# Fitting a nanobody to the helical face of a carrier domain

The surface this nanobody covers is mostly helix, with greasy side chains, including an exposed tryptophan, bordered by acidic ones. It belongs to a carrier domain-containing protein from Planctomycetota.

Target sequence: MSNQVIDASTILSWLQNRISQELGCTVDEVDFDQPLDLLGLDSVSLLWIAGELAEWLKIEITTSMVFEDTSLPVLSQKTYALYVASNSAT

Starting nanobody: QVQLVESGGGLVQAGGSLRLSCAVSGRIPSNVALGWFRQAPGKEREFVATIFWIFGETLYADSVKGRFTISRDTAKNMVFLQMNSLKIEDTALYYCAVLTRKTSSLSKLAGYAKYWGQGTQVTVSS

Computed backbone of the complex, before any changes:
């Protein structure tokens, strides 16, 4: 079984699962539509998760992407846009 | 494999300053912190400072806050430790290390280090 396509929904699912793991709960126990700062993550945990995302996708993620008033769906869209841009050079 | 080479150690009078450098060979992953640890003779290796590689977030041991500053140059793959107002108790072998996972326990930070340099000696005289 291989991952065939990385898109914004794949990134969102990864983030939801990773954040649920950090919080010690299941994905259905968290309202991921609320702002990231209301999910119960401390800032250090969020930085490490962002570093994992950057390493997975081989992209540069900034602190403003993570700490500006954002939600997981917004972060996934921004991250996907960077991923596409990094793959557009041929 | 990441390899670490420390430099900049030496002999300095109390109240003086030194700047340590750590050259990192190879690609540094986005999900790591770099740090400085030190070990005096007969003591356990202790945490000094860390910096998260891609974001620059820093953490310091209480004993060095306000005197030491960790920084990095991502373009040159280098980490630095500026040590000011040095005290005799700062005498130690200073190590650069890569930490591959988060911990809230400062006493356990050395256990999360994956790669270590060979160290550079700092000796503070009266």
């Amino acid at each position: 079984m291989s991952n065939q396509v990385i898109d914004a929904s794949t990134i969102l699912s990864w983030l939801q699962n990773r954040i649920s793991q950090e919080l010690g709960c299941t994905v259905d126990e968290v309202d991921f539509d609320q702002p990231l700062d209301l999910l119960g993550l401390d800032s250090v945990s969020l930085l490490w998760i962002a570093g994992e995302l950057a390493e997975w996708l081989k992209i540069e993620i900034t602190t403003s992407m993570v700490f500006e008033d954002t939600s997981l769906p917004v972060l996934s869209q921004k991250t996907y846009a960077l991923y596409v841009a990094s793959n557009s050079a041929t | 494999q990441v390899q670490l080479v420390e430099s900049g150690g030496g002999l300095v009078q109390a109240g003086g300053s030194l700047r340590l450098s750590c050259a990192v060979s190879g690609r540094i992953p986005s999900n790591v912190a770099l740090g400085w640890f030190r070990q005096a003779p007969g003591k356990e290796r202790e945490f000094v400072a860390t910096i998260f590689w891609i974001f620059g977030e820093t953490l310091y041991a209480d004993s060095v806050k306000g005197r030491f500053t960790i920084s990095r140059d991502t373009a040159k793959n280098m980490v630095f430790l500026q040590m000011n107002s040095l005290k005799i108790e700062d005498t130690a072998l200073y190590y650069c290390a890569v930490l591959t996972r988060k911990t809230s326990s400062l006493s356990k930070l050395a256990g999360y280090a994956k790669y270590w340099g060979q160290g550079t000696q700092v000796t503070v005289s009266s």

Every structure and binding change here is a computer's prediction, not an experimental observation. Numbering runs sequentially along each chain, without an antibody scheme. Swaps are always in the nanobody, and each variant is built on and compared with the parent, the best design so far.

## The loops around the target's W48

Problem: CDR1's S30 rests against target A54 and E55, with a backbone hydrogen bond to E55. In CDR2, F52 meets target W48 and E57 meets target L47. Does S30R+F52V+E57T do anything to binding at all?

Solution: Yes, it greatly weakens predicted binding, and the variant cannot be placed reliably on the target. Trading a ring for a small valine may leave W48 poorly covered, though any of the swaps could be responsible.

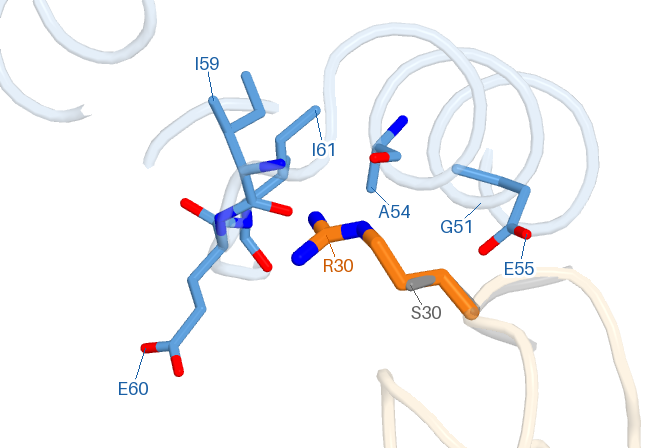
S30R near target A54 and E55, overlaid on the parent's pose, with the old side chain gray, the new one orange and target residues blue. In every panel, a dashed line is a polar contact in that particular model; the text counts only contacts that most of the models share.

Problem: I54 grazes target G51 and A54, and R101 grazes target W48. CDR3's K102 forms a salt bridge with target E22, hydrogen-bonds to S45 and lies against V44, S45 and W48. Does I54S+R101Y+K102Q raise binding?

Solution: It doesn't; predicted binding falls sharply, with no dependable pose. Removing both neighboring positive charges may leave the target's E22 without a partner.

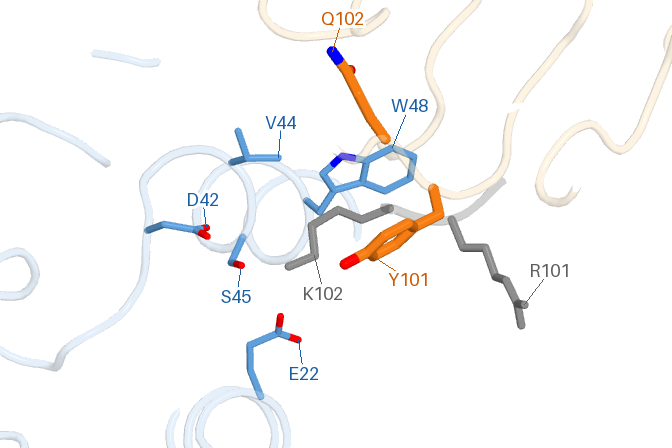
K102Q and R101Y overlaid on the parent's pose, near target E22, S45 and W48.

Problem: K102 has that same salt bridge and hydrogen bond, while L106 has no lasting contact with the target. Does K102P+L106P make the association less stable?

Solution: Yes, the modelled association becomes far less stable, and its geometry is uncertain. Prolines restrict the backbone, so the pair may shape CDR3 poorly in this particular sequence.

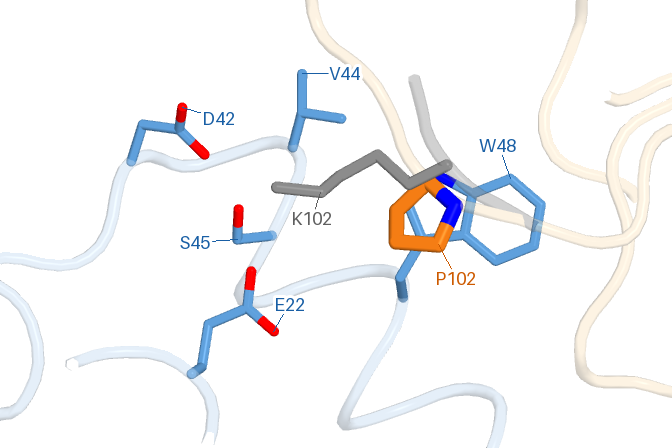
K102P beside target E22, V44, S45 and W48.

## CDR2 and the target's L47 patch

Problem: F55 nestles among target L47, A50, I61, T62 and T63. E57 touches target L47, and R101 skims target W48. Does F55V+E57W+R101F change binding at all?

Solution: Yes, it is predicted to weaken it greatly, and no convincing pose emerges. Valine probably cannot fill the space of the F55 ring, although its effect is not isolated.

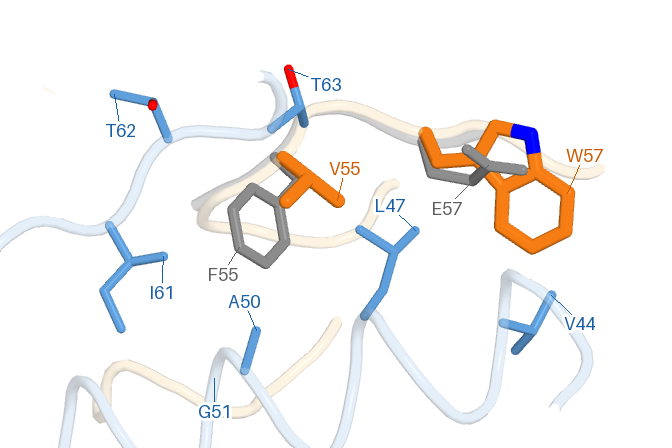
F55V and E57W overlaid on the parent's pose, near target L47, A50 and I61.

Problem: F52 leans on target W48, which L99 only brushes, and I54 sits lightly by target G51 and A54. Does F52R+I54K+L99A raise binding?

Solution: It doesn't; computed binding drops steeply, and the placement is unreliable. Charged groups beside a largely nonpolar patch may shed water without gaining a partner.

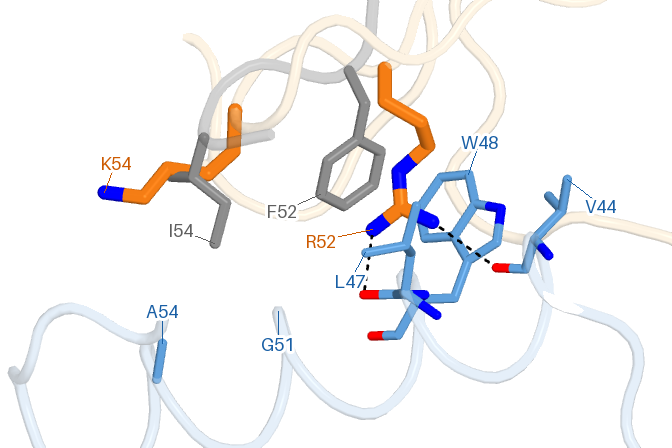
F52R and I54K near target L47, W48 and G51.

Problem: I54 makes only glancing contact with target G51 and A54, as R101 does with target W48. Does I54F+R101K destabilize the association?

Solution: Yes, it is predicted to be much less stable, with no settled pose. Such faint contacts don't explain so large a loss.

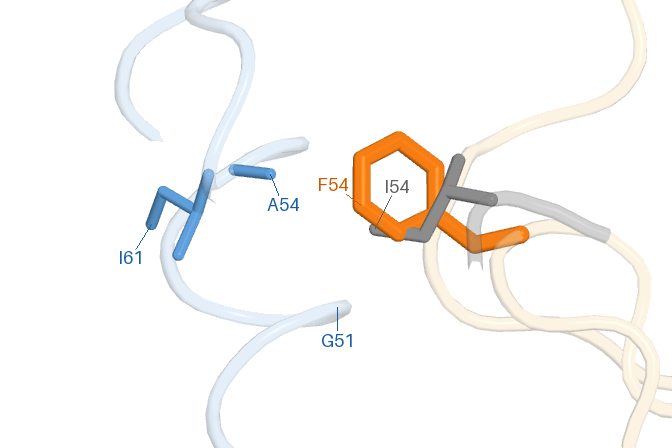
I54F beside target G51, A54 and I61.

Problem: F52 contacts target W48, E57 contacts target L47, and the nanobody's L59 has no consistent partner. Does F52I+E57F+L59Q do anything to binding?

Solution: Yes, it strengthens predicted binding, and this variant becomes the parent. I52 meets target L47, F57 covers target V44 and L47, and Q59 brushes V44, while the nanobody's N31 loses touch with target G51. Replacing a carboxylate with a ring plausibly suits this greasy patch, but the three swaps share the credit.

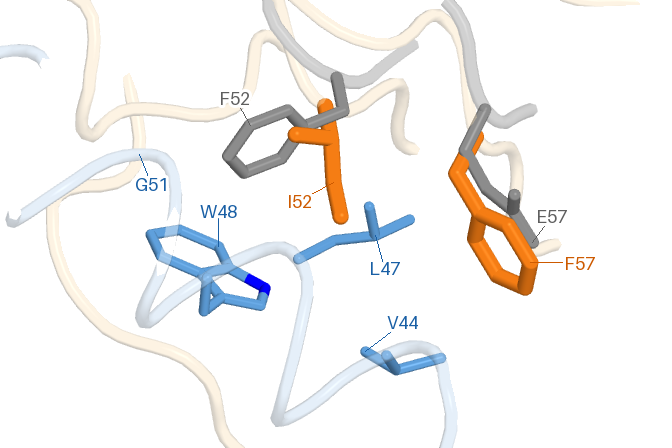
F52I and E57F near target V44, L47 and W48.

Problem: S30 still touches target A54 and E55, A33 sits against target W48, and I52 against target L47. Does S30H+A33V+I52Y raise binding?

Solution: It doesn't; predicted binding is far lower, and the pose is unresolved. Enlarging positions 33 and 52 together may crowd the target's W48.

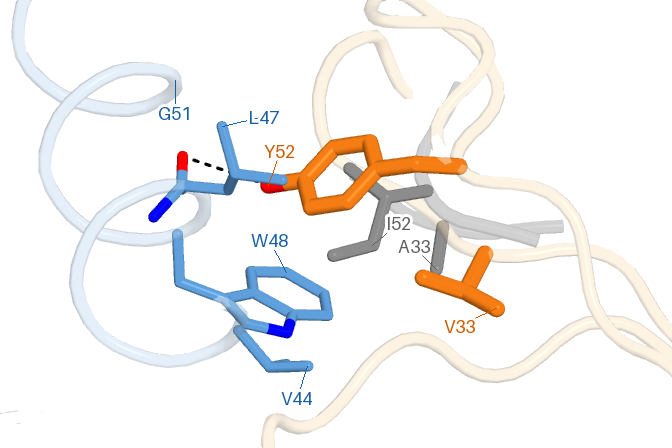
I52Y and A33V near target L47 and W48.

Problem: R27 forms a salt bridge with target E55 but lies near the like-charged K58. I52 touches target L47, and F55 occupies the patch between target L47 and T63. Does R27Q+I52S+F55W make the association less stable?

Solution: Yes, far less stable in the prediction, with no trustworthy placement. Serine offers little nonpolar surface, and tryptophan may be too large for the F55 site.

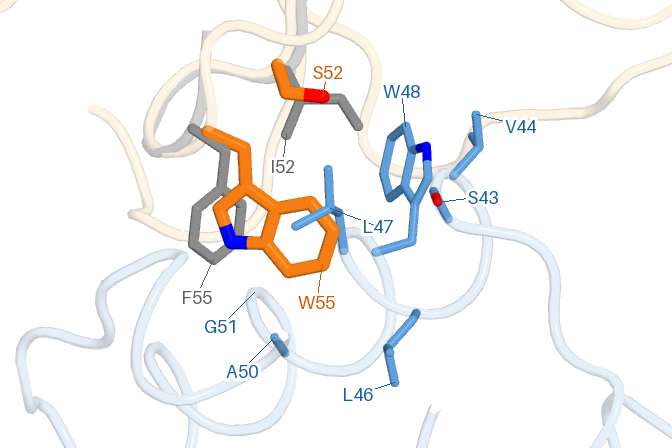
F55W and I52S overlaid on the parent's pose, near target L47, W48 and A50.

Problem: N31 lies against target E52 and E55, and F57 covers target V44 and L47. Does N31S+F57W affect binding at all?

Solution: Yes, expected binding is much weaker, and the model settles on no pose. Both variants with tryptophan at 57 fare badly, hinting at a size limit, but shortening N31 could matter too.

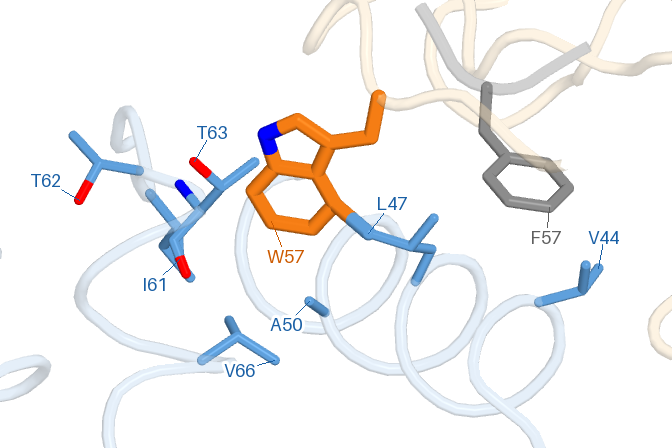
F57W near target V44, L47 and T63.

## The target's E55 edge and central helix

Problem: In CDR1, P29 just reaches target E55, and V32 just reaches target W48. Does P29T+V32Y raise binding?

Solution: It doesn't; modelled binding falls a long way, without a credible pose. The contacts say little about why, though these residues may support the loop's shape.

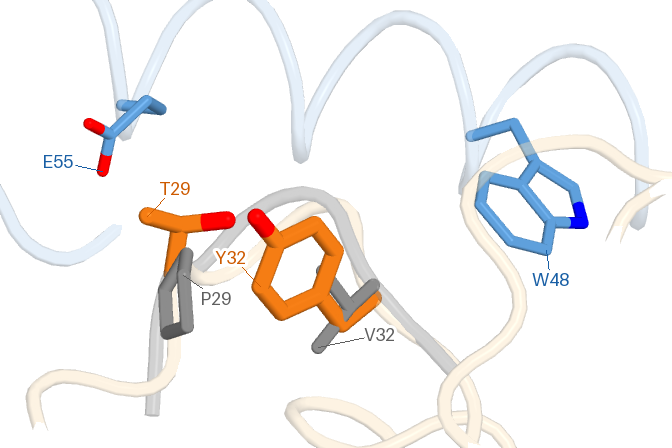
P29T and V32Y with target W48 and E55.

Problem: I54 skims target G51 and A54, F55 fills the patch by target L47 and I61, and K102 pairs with target E22. Does I54V+F55I+K102L make the association less stable?

Solution: Yes, the computed association is far less stable, and its arrangement is unclear. All three new residues are hydrophobic, so greasiness alone seems insufficient. A branched side chain may be a poor stand-in for the flat F55 ring.

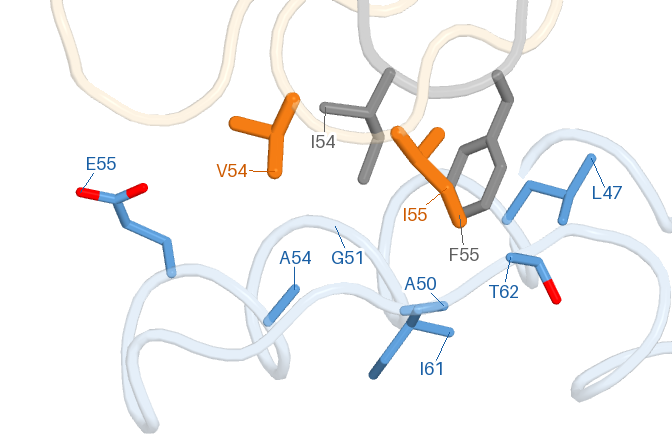
F55I and I54V near target L47, A50, G51 and I61.

Problem: S30 touches target A54 and E55 and hydrogen-bonds to E55 through the backbone, while T103 has no regular target contact. Does S30Y+T103S do anything to binding?

Solution: Yes, it strengthens predicted binding, and both swaps carry forward. Y30 keeps serine's contacts and extends to target K58, I59 and E60, and the nanobody's R27 is no longer close to K58. S103 stays clear of the target. The ring's wider reach is the likelier explanation, though neither swap is tried alone.

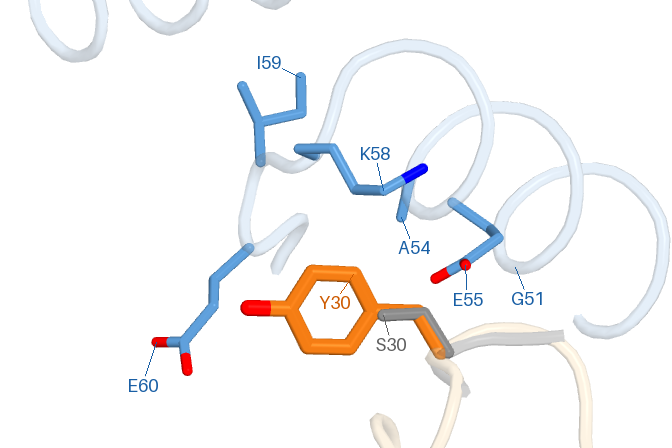
S30Y among target A54, E55, K58, I59 and E60.

Problem: K102 pairs with target E22 and rests on S45 and W48. Neither L106 nor L109 holds a steady contact with the target. Does K102P+L106P+L109Q raise binding?

Solution: It does in the prediction, and this variant is the new parent. P102 sits against target V44 and W48, while P106 and Q109 stay off the interface. The nanobody's N31 gains contact with target W48 and G51 and a hydrogen bond to the W48 backbone. Meanwhile R27 loses its salt bridge, and Y30 leaves target K58 and I59.

In this design R101 pairs with target E22, which may make the lysine dispensable. The same prolines fared badly earlier, so the difference presumably lies in L109Q, the swaps inherited since, or both.

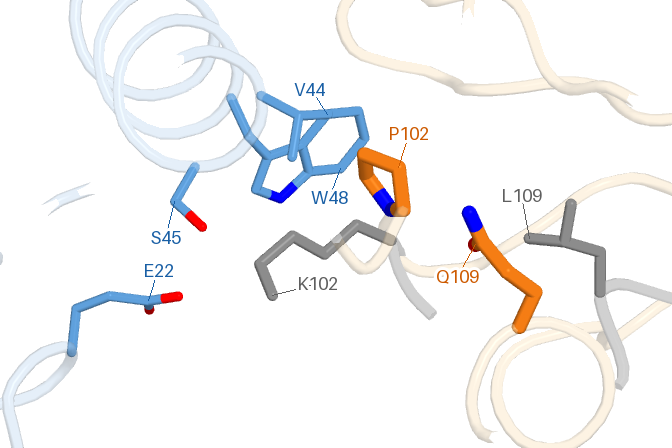
K102P and L109Q, shown with target E22, V44, S45 and W48.

## From the target's E22 to V44

Problem: Y30 touches target E55, and N31 meets target W48 and G51, bonding to the W48 backbone. R101 bridges to target E22 and leans on W48, close to the positive R18. Does Y30H+N31E+R101F make the association less stable?

Solution: Yes, predicted stability falls steeply, and no pose is reliable. Glutamate cannot donate asparagine's side-chain hydrogen bond and brings negative charge to an acidic helix, while phenylalanine cannot pair with E22. Either could contribute.

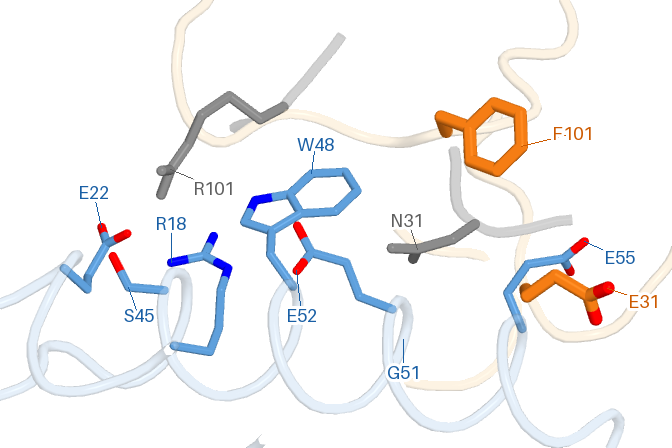
N31E and R101F near target E22, W48, E52 and E55.

Problem: P29 grazes target E55, I52 now rests on target W48, and F57 spans target S43, V44 and L47. Does P29L+I52M+F57G do anything to binding?

Solution: Yes, it greatly weakens computed binding and leaves the placement in doubt. Glycine removes the ring altogether, probably uncovering the nonpolar patch and loosening CDR2.

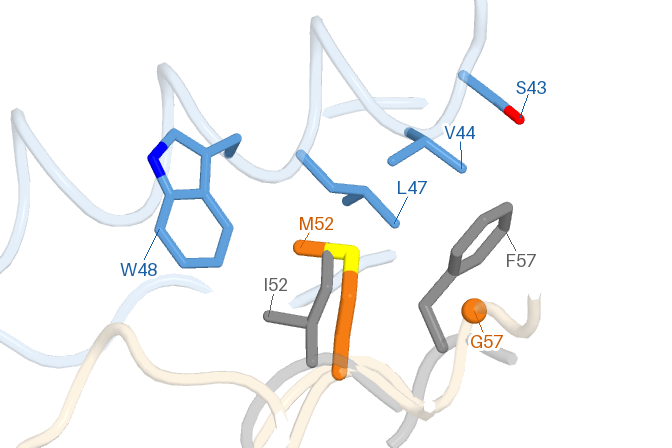
I52M and F57G near target S43, V44, L47 and W48.

Problem: N31 hydrogen-bonds to the target's W48 backbone and touches W48 and G51. F55 is surrounded by target L47, A50, G51, I61, T62 and T63. Does N31H+F55Q raise binding?

Solution: It doesn't; predicted binding is much lower. H31 keeps asparagine's contacts and adds contact and a hydrogen bond with target E52. Q55 bonds to the target's L47 backbone but gives up the ring's packing, and the nanobody's F57 loses target S43. The new hydrogen bonds apparently cannot repay the lost nonpolar burial.

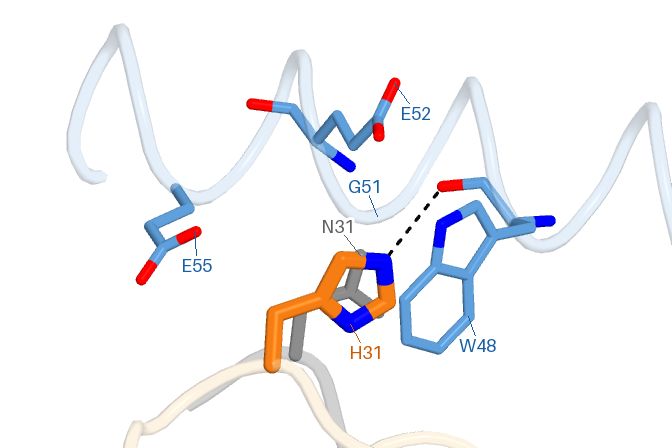
N31H beside target W48, G51, E52 and E55.

Problem: Y30 contacts target E55, F57 covers target S43, V44 and L47, and Q59 touches V44. Does Y30H+F57V+Q59Y make the association less stable?

Solution: Yes, it is expected to be far less stable, with an uncertain pose. Valine may be too short to replace the ring at 57. Histidine at 30 also appears only in poor variants, though always alongside other swaps.

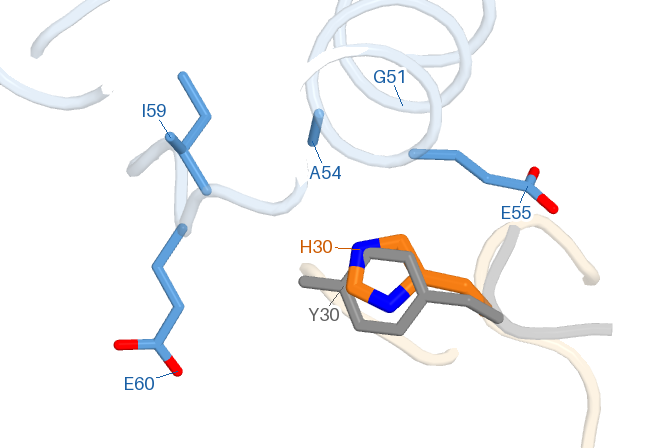
Y30H near target A54, E55 and I59.

## The whole interface

The best design combines F52I+E57F+L59Q, S30Y+T103S and K102P+L106P+L109Q. It is predicted to bind far better than the starting nanobody, and its modelled interface is confident.

Final nanobody: QVQLVESGGGLVQAGGSLRLSCAVSGRIPYNVALGWFRQAPGKEREFVATIIWIFGFTQYADSVKGRFTISRDTAKNMVFLQMNSLKIEDTALYYCAVLTRPSSSPSKQAGYAKYWGQGTQVTVSS

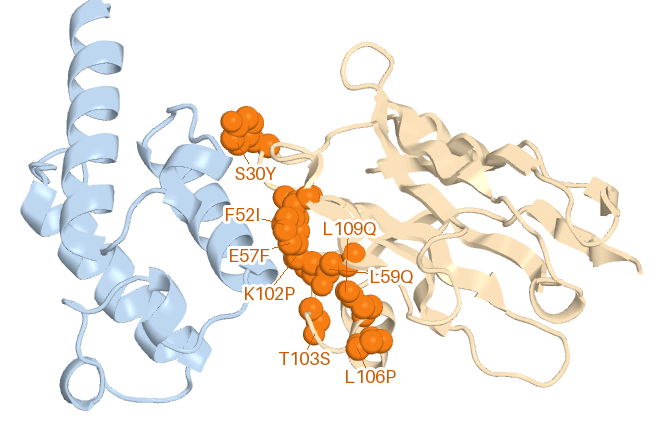
The final complex, with the target pale blue, the nanobody pale orange and side chains that differ from the start as orange spheres.

The predictions favor close nonpolar cover for the target's V44, L47 and W48. In the nanobody, that means phenylalanine at 55 against the patch from target L47 to T63, another at 57 over target V44 and L47, and compact I52 and P102 against W48. The prolines at 102 and 106 are favored only in the later sequence context.

Around this core, they favor tyrosine at 30 beside target E55, a neutral donor such as asparagine at 31 for the target's W48 backbone, and a positive residue within reach of target E22, here R101. The nanobody's Q59 touches target V44, and its S104 hydrogen-bonds to target D42.

They disfavor variants that shrink, enlarge or make polar either phenylalanine, add charge beside the greasy patch, or strip the positive charge from both 101 and 102. Lightly touching residues such as P29 and I54 also deserve caution. Since every variant carries several swaps, these preferences are inferences from combinations.